# Side-chain swaps in a minibinder against a YbjN domain-containing protein

The starting design is a helical minibinder of 90 residues, modelled with its third helix lying across strands and loops of the target, a YbjN domain-containing protein.

Target sequence: MAVTREQVEDMINQYVASVGLTKEGTFNEQRRAWYWTIGSAKIEVFVQSIPMKDGTERYFLRIFSPLMQVPKSNEQQFYRHLLELNDSKLGVKMTIMPGSDTVYATYERDIQGIDYNEVCTCIADLEWWADTLDDQLKNQYLGR

Starting binder sequence: MSEIDKKFFELLEKQKKKLEEYKKKYSKEELKEIKYDILEEFKQKISNELKNEVDNDPNMSEDEKEWEKSFLETSAYNQIEELLFYIPGL

Co-folded model of the target and the binder:
Amino acid sequence: MAVTREQVEDMINQYVASVGLTKEGTFNEQRRAWYWTIGSAKIEVFVQSIPMKDGTERYFLRIFSPLMQVPKSNEQQFYRHLLELNDSKLGVKMTIMPGSDTVYATYERDIQGIDYNEVCTCIADLEWWADTLDDQLKNQYLGR
Amino acid sequence: MSEIDKKFFELLEKQKKKLEEYKKKYSKEELKEIKYDILEEFKQKISNELKNEVDNDPNMSEDEKEWEKSFLETSAYNQIEELLFYIPGL
């Protein structure tokens, strides 16, 4: 059974309600994205439409959390450390967007076949990693 | 709707119109070659107009400013990427 973008967006609303938040307190209509805080981490969730080369569209659940700015010193060690964390952190990756110095924890998944429990797991896993890594990386590279 | 969100929407609509002009001027292969230039152009508008306004907002804490600027980046990248007909690397 095909899952629609709107159905997954309803699942996001269901998830935020299950953790004591509301659509009104988390959803931004202009950006079509949900935002909230857990521990020290700030979370963004949305569904993105991706056009394919064959003319079809795919939809991805995407989850972002900004972790820190790239430190001004020890960048080579820092970049290697991020690559090592990408190997050791199941299902979550650290990225730097082109033209940015902000490091994000990210997750994305094609929504085809996704159900509510899977949406919850994807969000909860990223929440845990973002909250854990934010403190760890800031302590190691920024002295926080 | 915040003033930042209103201005983001206005900038996005201007960039959509500009993208339609690019589609009339360039072939799909040419658009692939300049895709990152189009994205960088929009990100520069976000930085020059919105991030500076965020930095100057007396009602935001420093943490709020940092997160707002970060999410303006993700919103800008993702919105323009949705308008492009090809994802790099696919």

In the middle of helix 3, binder F71 rests among target Y35, K42, I43, E44 and P66, while binder T74 hydrogen-bonds to target E44 and lies against target F64 and Y104. Farther along, binder Y77 meets target M97, and binder N78 meets target F46 and Q48. To one side, binder D5 of helix 1 and E68 of helix 3 form salt bridges with R31 in a target loop.

All structures and outcomes here are predictions, with no affinity measurements behind them. Each variant is made from the best design so far, the incumbent, and replaces it only by ranking better. Swaps always refer to binder residues.

1. D5K ranks worse than the starting design. The aspartate hydrogen-bonds to target N28, touches target Q30 and pairs with target R31, whereas the lysine variant cannot be placed reliably on the target. Repulsion between lysine and arginine is a plausible cause, though there is no dependable model in which to check it.

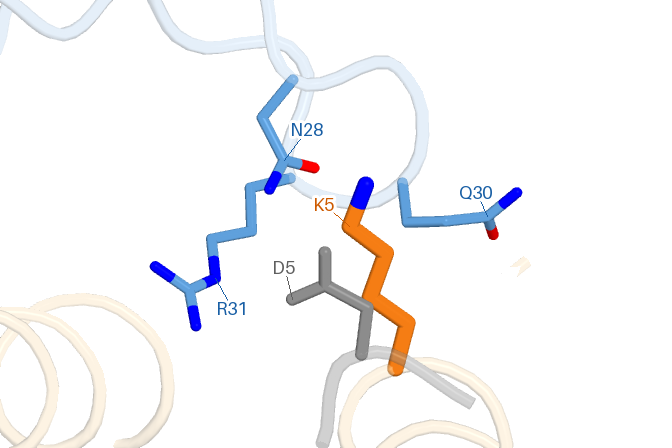
D5K near target N28, Q30 and R31, with the old side chain in gray, the new one in orange and target residues in blue. In every panel, a dashed line is a polar contact in that particular model; the discussion ignores those that don't recur across predictions.

2. F9L/S75W is favored by the calculation and becomes the incumbent. Binder position 9, in helix 1, only grazes target Q30 with either side chain. In helix 3, tryptophan gives up the serine's hydrogen bond to target Y35 but stays against target R31. Elsewhere, binder T74 gains contact with target M97, and binder E82 loses a salt bridge to target R5. A broad indole ring is a good partner for arginine and may explain the gain, but the two swaps are not tested separately.

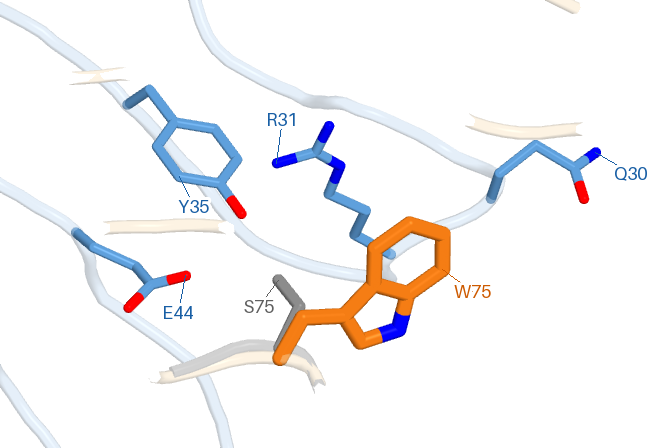
S75W with target Q30, R31, Y35 and E44.

3. F71Q ranks better and is carried forward. The phenylalanine lies against target Y35, K42, E44 and P66; glutamine keeps the contact with Y35 and adds a hydrogen bond to target R31. Nearby, binder W67 gains contact with target Y35 and I43, and binder D63 pairs with target K42, although binder S70 loses a backbone hydrogen bond to target Y104. The amide seems to supply a polar partner for the arginine while leaving the neighboring tryptophan to cover the nonpolar surface.

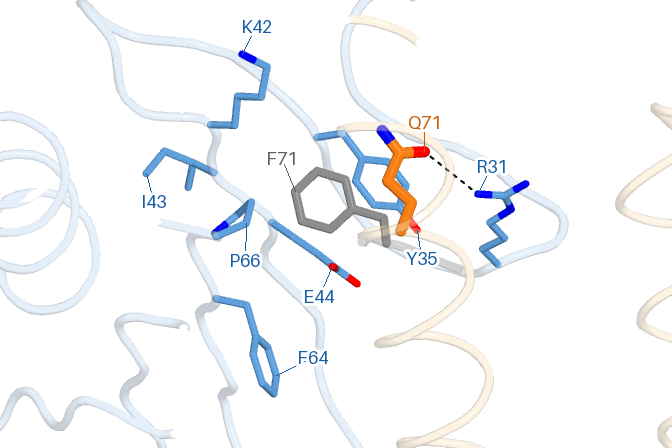
F71Q among target R31, Y35, K42, E44 and P66.

4. E40V is predicted to bind better and joins the incumbent. The glutamate in helix 2 hardly reaches target P98 and G99, while valine settles against both. Contacts also appear between binder D5 and target Q30 and between binder E82 and target S49. Proline and glycine offer a carboxylate no countercharge, so a compact nonpolar side chain probably suits this loop better.

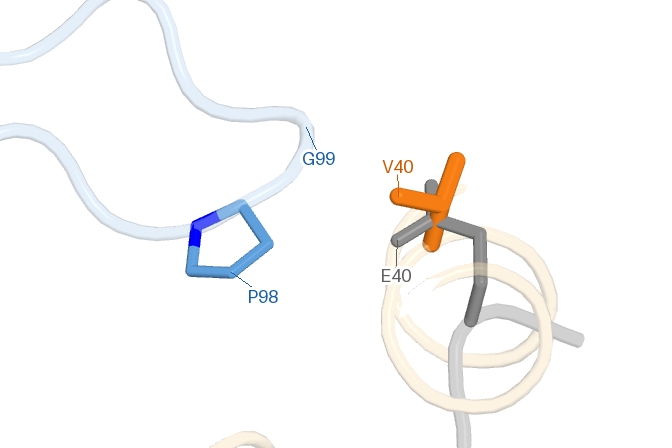
E40V beside target P98 and G99.

5. Y86W leaves the ranking about the same and is not kept. Near the end of helix 3, the tyrosine lies along target I50, P51 and M52, but tryptophan finds no stable contact. Binder L39 gains target P98 as binder E82 leaves target S49. The contacts do not readily explain the tie, unless the tyrosine's packing contributes little.

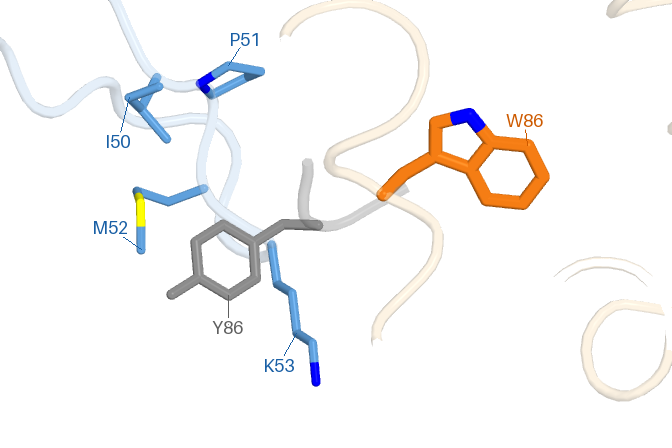
Y86W with target I50, P51, M52 and K53.

6. The calculation disfavors L72W. Both side chains at this helix 3 position merely brush target R31, and the differences lie elsewhere: binder S70 loses its hydrogen bond to target Y104, binder E82 leaves target S49, and binder N78 gains a hydrogen bond to target R62. The larger ring may disturb the seating of the helix without adding useful contact of its own.

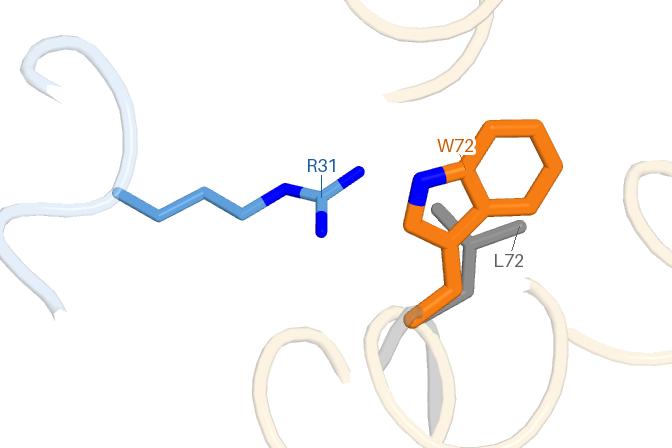
L72W next to target R31.

7. Q71W/W75Y ranks far worse. Tryptophan at binder position 71 still touches target Y35 but lacks the glutamine's hydrogen bond to target R31. Binder W75 spans target Q30 and R31 in the incumbent, and tyrosine retains only R31. Both swaps thus take something from the same target loop, a likely source of the drop, though their shares cannot be separated.

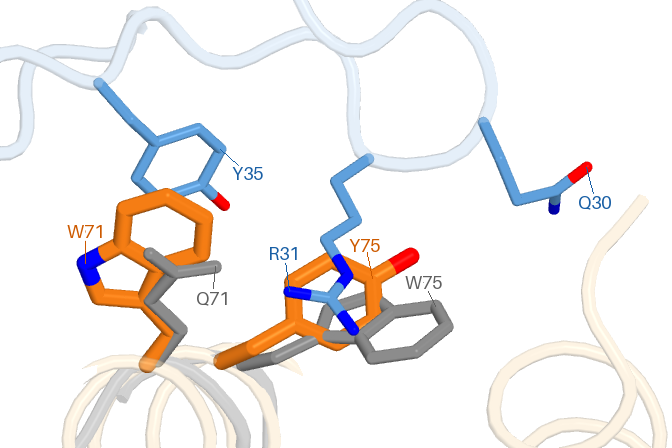
Q71W/W75Y with target Q30, R31 and Y35.

8. W67K/Y77N is predicted to bind worse. Binder W67 covers target Y35, K42, I43 and P66, whereas lysine touches only the like-charged K42. Binder Y77 lies on target M97 and P98, and the shorter asparagine reaches only M97. The hydrogen bonds from binder S70 to target Y104 and from binder Q71 to target R31 also disappear. Losing aromatic surface probably loosens helix 3, but either swap could be responsible.

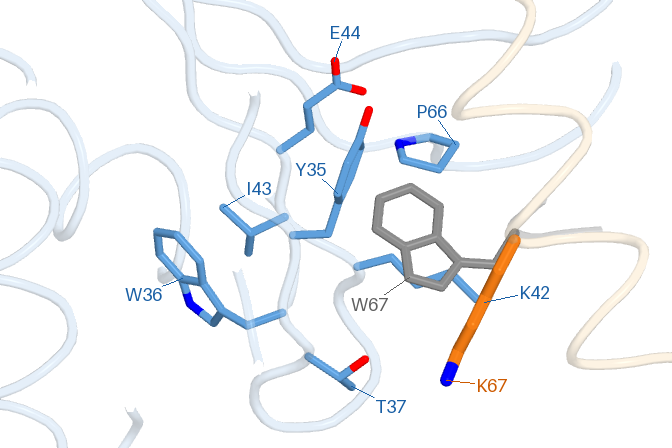
W67K among target Y35, K42, I43 and P66.

9. D5Y ranks worse than the incumbent. Tyrosine preserves the contact with target Q30 but has no charge with which to pair with target R31. Binder T74 gains contact with target E44 and binder F85 with target P51, yet the added packing apparently does not make up for the salt bridge.

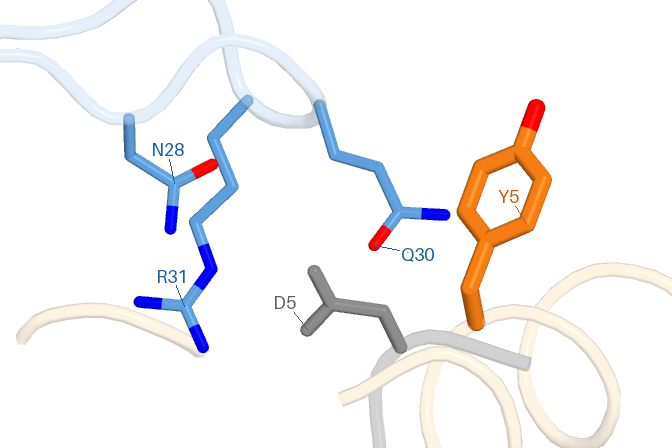
D5Y beside target N28, Q30 and R31.

10. D5Q is also disfavored by the calculation. Glutamine forms no salt bridge with target R31 and only skims target Q30, from which binder M1 also withdraws. Since the amide is polar but neutral, the result suggests that polarity alone is not enough at this position.

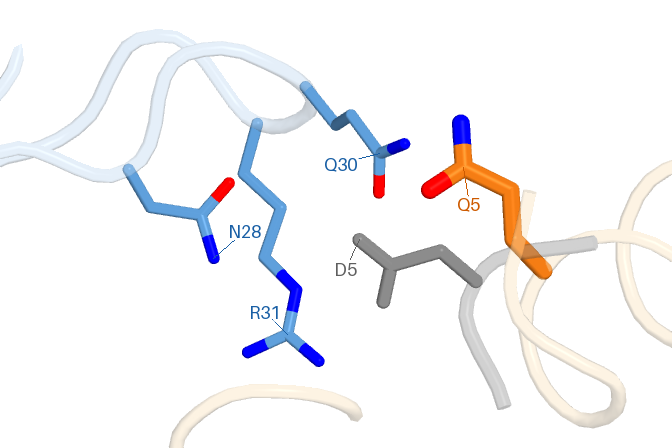
D5Q beside target N28, Q30 and R31.

11. With D5K/E82I, predicted binding is worse. Lysine touches target Q30 but forfeits the pairing with target R31. In helix 3, glutamate rests on target S49, while isoleucine makes only glancing contact with target Q48 and S49. The salt bridge between binder E81 and target R62 is lost too. The result agrees with that of D5K alone in variant 1 and leaves the effect of E82I uncertain.

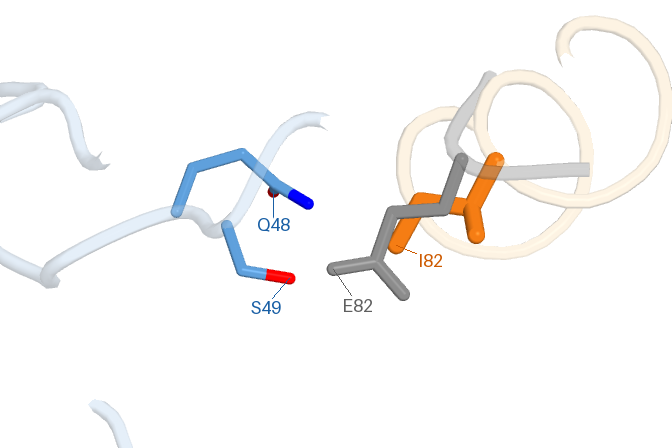
E82I with target Q48 and S49.

12. M1H/D5L ranks worse. The methionine at the binder's N terminus leans on target Q30, whereas histidine holds no lasting contact. Leucine at binder position 5 keeps target Q30 but loses the salt bridge to target R31, and binder E81 again parts from target R62. The histidine may contribute, but loss of the negative charge is common to this and the earlier swaps of binder D5.

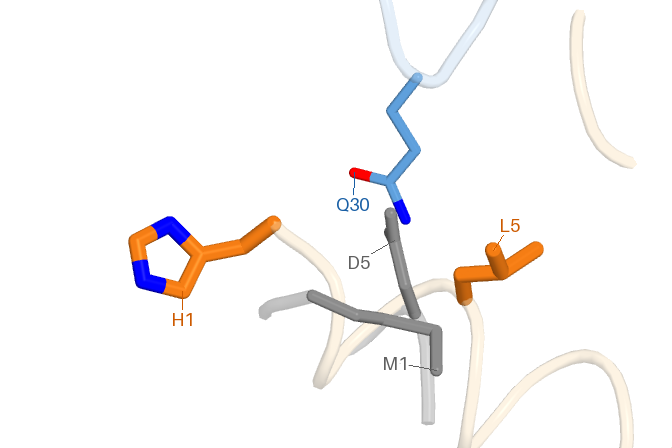
M1H/D5L near target Q30, with the old binder superimposed on the new pose.

13. T74M/Y86R is favored by the calculation, and both swaps pass into the incumbent. Methionine trades the threonine's hydrogen bond to target E44 for packing against that residue, keeps target F64, M97 and Y104, and extends to target F46. Arginine at binder position 86 lets go of target I50 and M52, stays on target P51 and forms a salt bridge with target E57. Binder L72 now rests on target R31, while binder E73 loses a hydrogen bond to target Y104. A flexible nonpolar chain in an aromatic patch and a new charge pair are both reasonable sources of the gain, and neither can be credited alone.

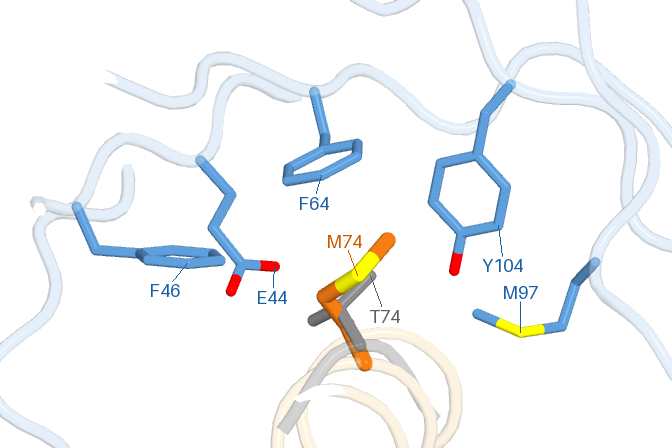
T74M among target E44, F46, F64, M97 and Y104.

14. W75F is predicted to bind far worse than the new incumbent. Phenylalanine stays against target R31 but no longer reaches target Q30, and binder E81 loses its salt bridge to target R62. Tyrosine falls short of the same glutamine in variant 7. An aromatic ring as such therefore seems insufficient, with the larger indole needed to span the loop.

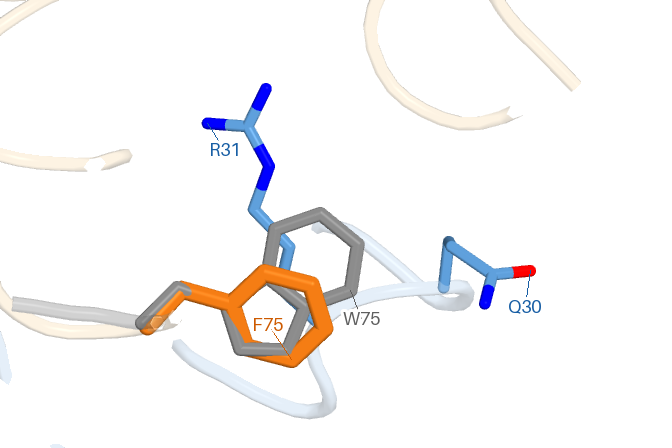
W75F against target Q30 and R31.

15. The calculation strongly disfavors D5T/E68N. Both original side chains form salt bridges with target R31; threonine retains only the contact with target Q30, and asparagine has no consistent partner. Binder L72 also comes away from target R31, and binder M74 from target F46. Depriving the arginine of both acidic partners at once is a likely reason for so large a drop.

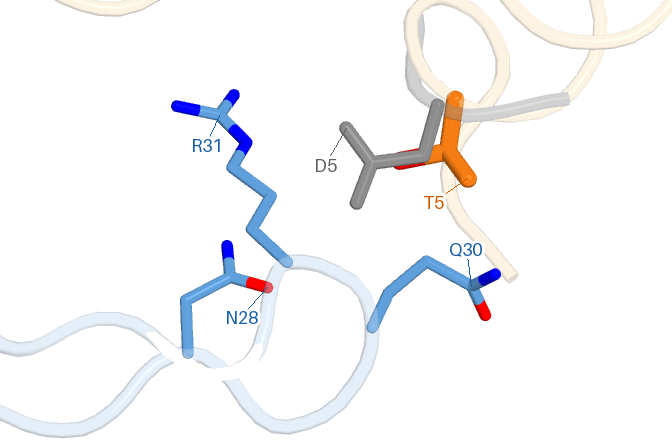
D5T beside target N28, Q30 and R31.

16. Q71L ranks far worse. Leucine is close to glutamine in size and still lies on target Y35, but it cannot hydrogen-bond to target R31. Binder S70 also loses its hydrogen bond to target Y104, and binder L72 and M74 leave target R31 and F46, respectively. Phenylalanine and tryptophan at this position lack the bond to the arginine as well, which supports the inference that the amide is what matters.

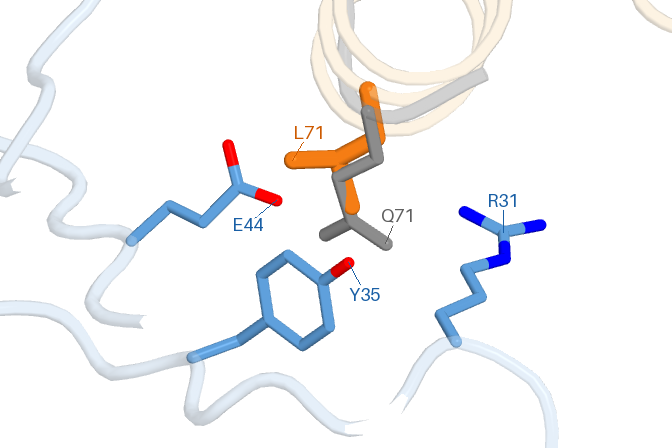
Q71L with target R31, Y35 and E44.

17. L72W, now made in the current incumbent, is strongly disfavored by the calculation. Tryptophan touches target R31 just as leucine does, but binder D5 loses its salt bridge to that arginine, binder W75 leaves target Q30, and binder V40 leaves target P98. As in variant 6, the cost appears at other positions, suggesting that extra bulk here unsettles the surrounding interface.

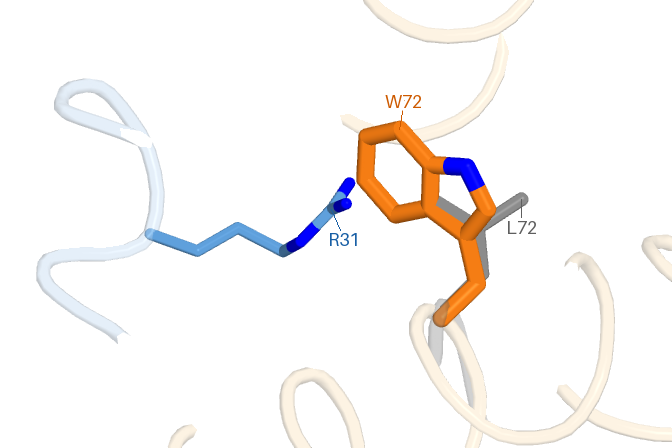
L72W alongside target R31.

18. L9V ranks about level with the incumbent, so leucine stays. Leucine only grazes target Q30, and valine makes no persistent contact with the target. Binder M74 loses target F46 at no evident cost. This helix 1 position seems peripheral enough to tolerate a smaller side chain.

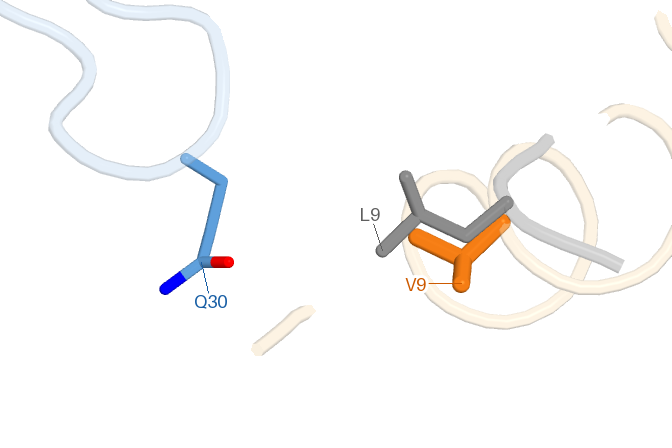
L9V near target Q30.

19. E68Q makes no appreciable difference to the ranking and is not adopted. The salt bridge to target R31 gives way to a faint contact, and binder L72 and M74 leave target R31 and F46, respectively. With binder D5 present, the charge at position 68 appears dispensable. The large drop in variant 15 may then reflect the loss of D5, the loss of both acids together, or the shorter reach of asparagine.

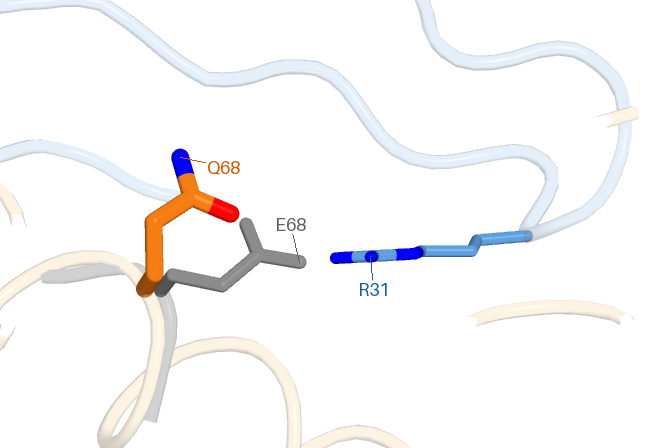
E68Q next to target R31.

The best design of the series is variant 13, which carries F9L/E40V/F71Q/T74M/S75W/Y86R. It ranks far better than the starting design, and its interface is predicted with confidence.

Final binder sequence: MSEIDKKFLELLEKQKKKLEEYKKKYSKEELKEIKYDILVEFKQKISNELKNEVDNDPNMSEDEKEWEKSQLEMWAYNQIEELLFRIPGL

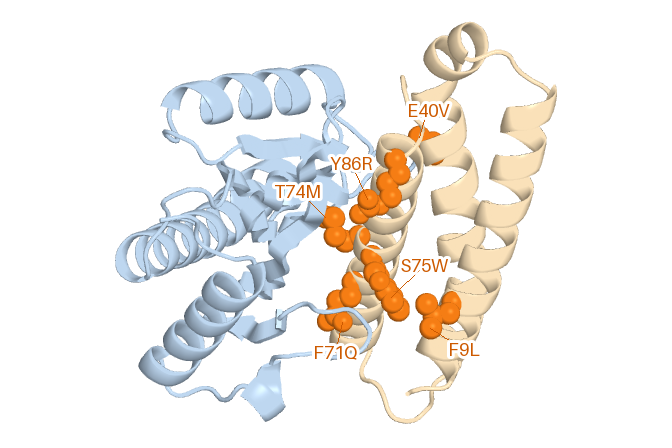
The whole final complex, with the target in pale blue, the binder in pale orange and the side chains that differ from the start as orange spheres.

Against this target, the predictions favor a binder that surrounds target R31 with complementary side chains: an aspartate at binder position 5 for the salt bridge, a glutamine at 71 for the hydrogen bond, and a tryptophan at 75 broad enough to reach target Q30 as well. They also favor a small nonpolar residue, valine, at binder position 40 against the loop around target P98.

Across the strands, the evidence comes from paired swaps and is less specific. It points to aromatic side chains at binder positions 67 and 77, a methionine at 74 in the patch around target F64, M97 and Y104, and an arginine at binder position 86 within reach of target E57. Binder position 9 tolerates valine, and 68 tolerates glutamine.

The predictions argue against a neutral or positive residue at binder position 5, a nonpolar one at 71, a smaller ring at 75 and the bulk of tryptophan at 72. They also disfavor removing the aromatics at 67 and 77 together and, more strongly, removing the acids at 5 and 68 together.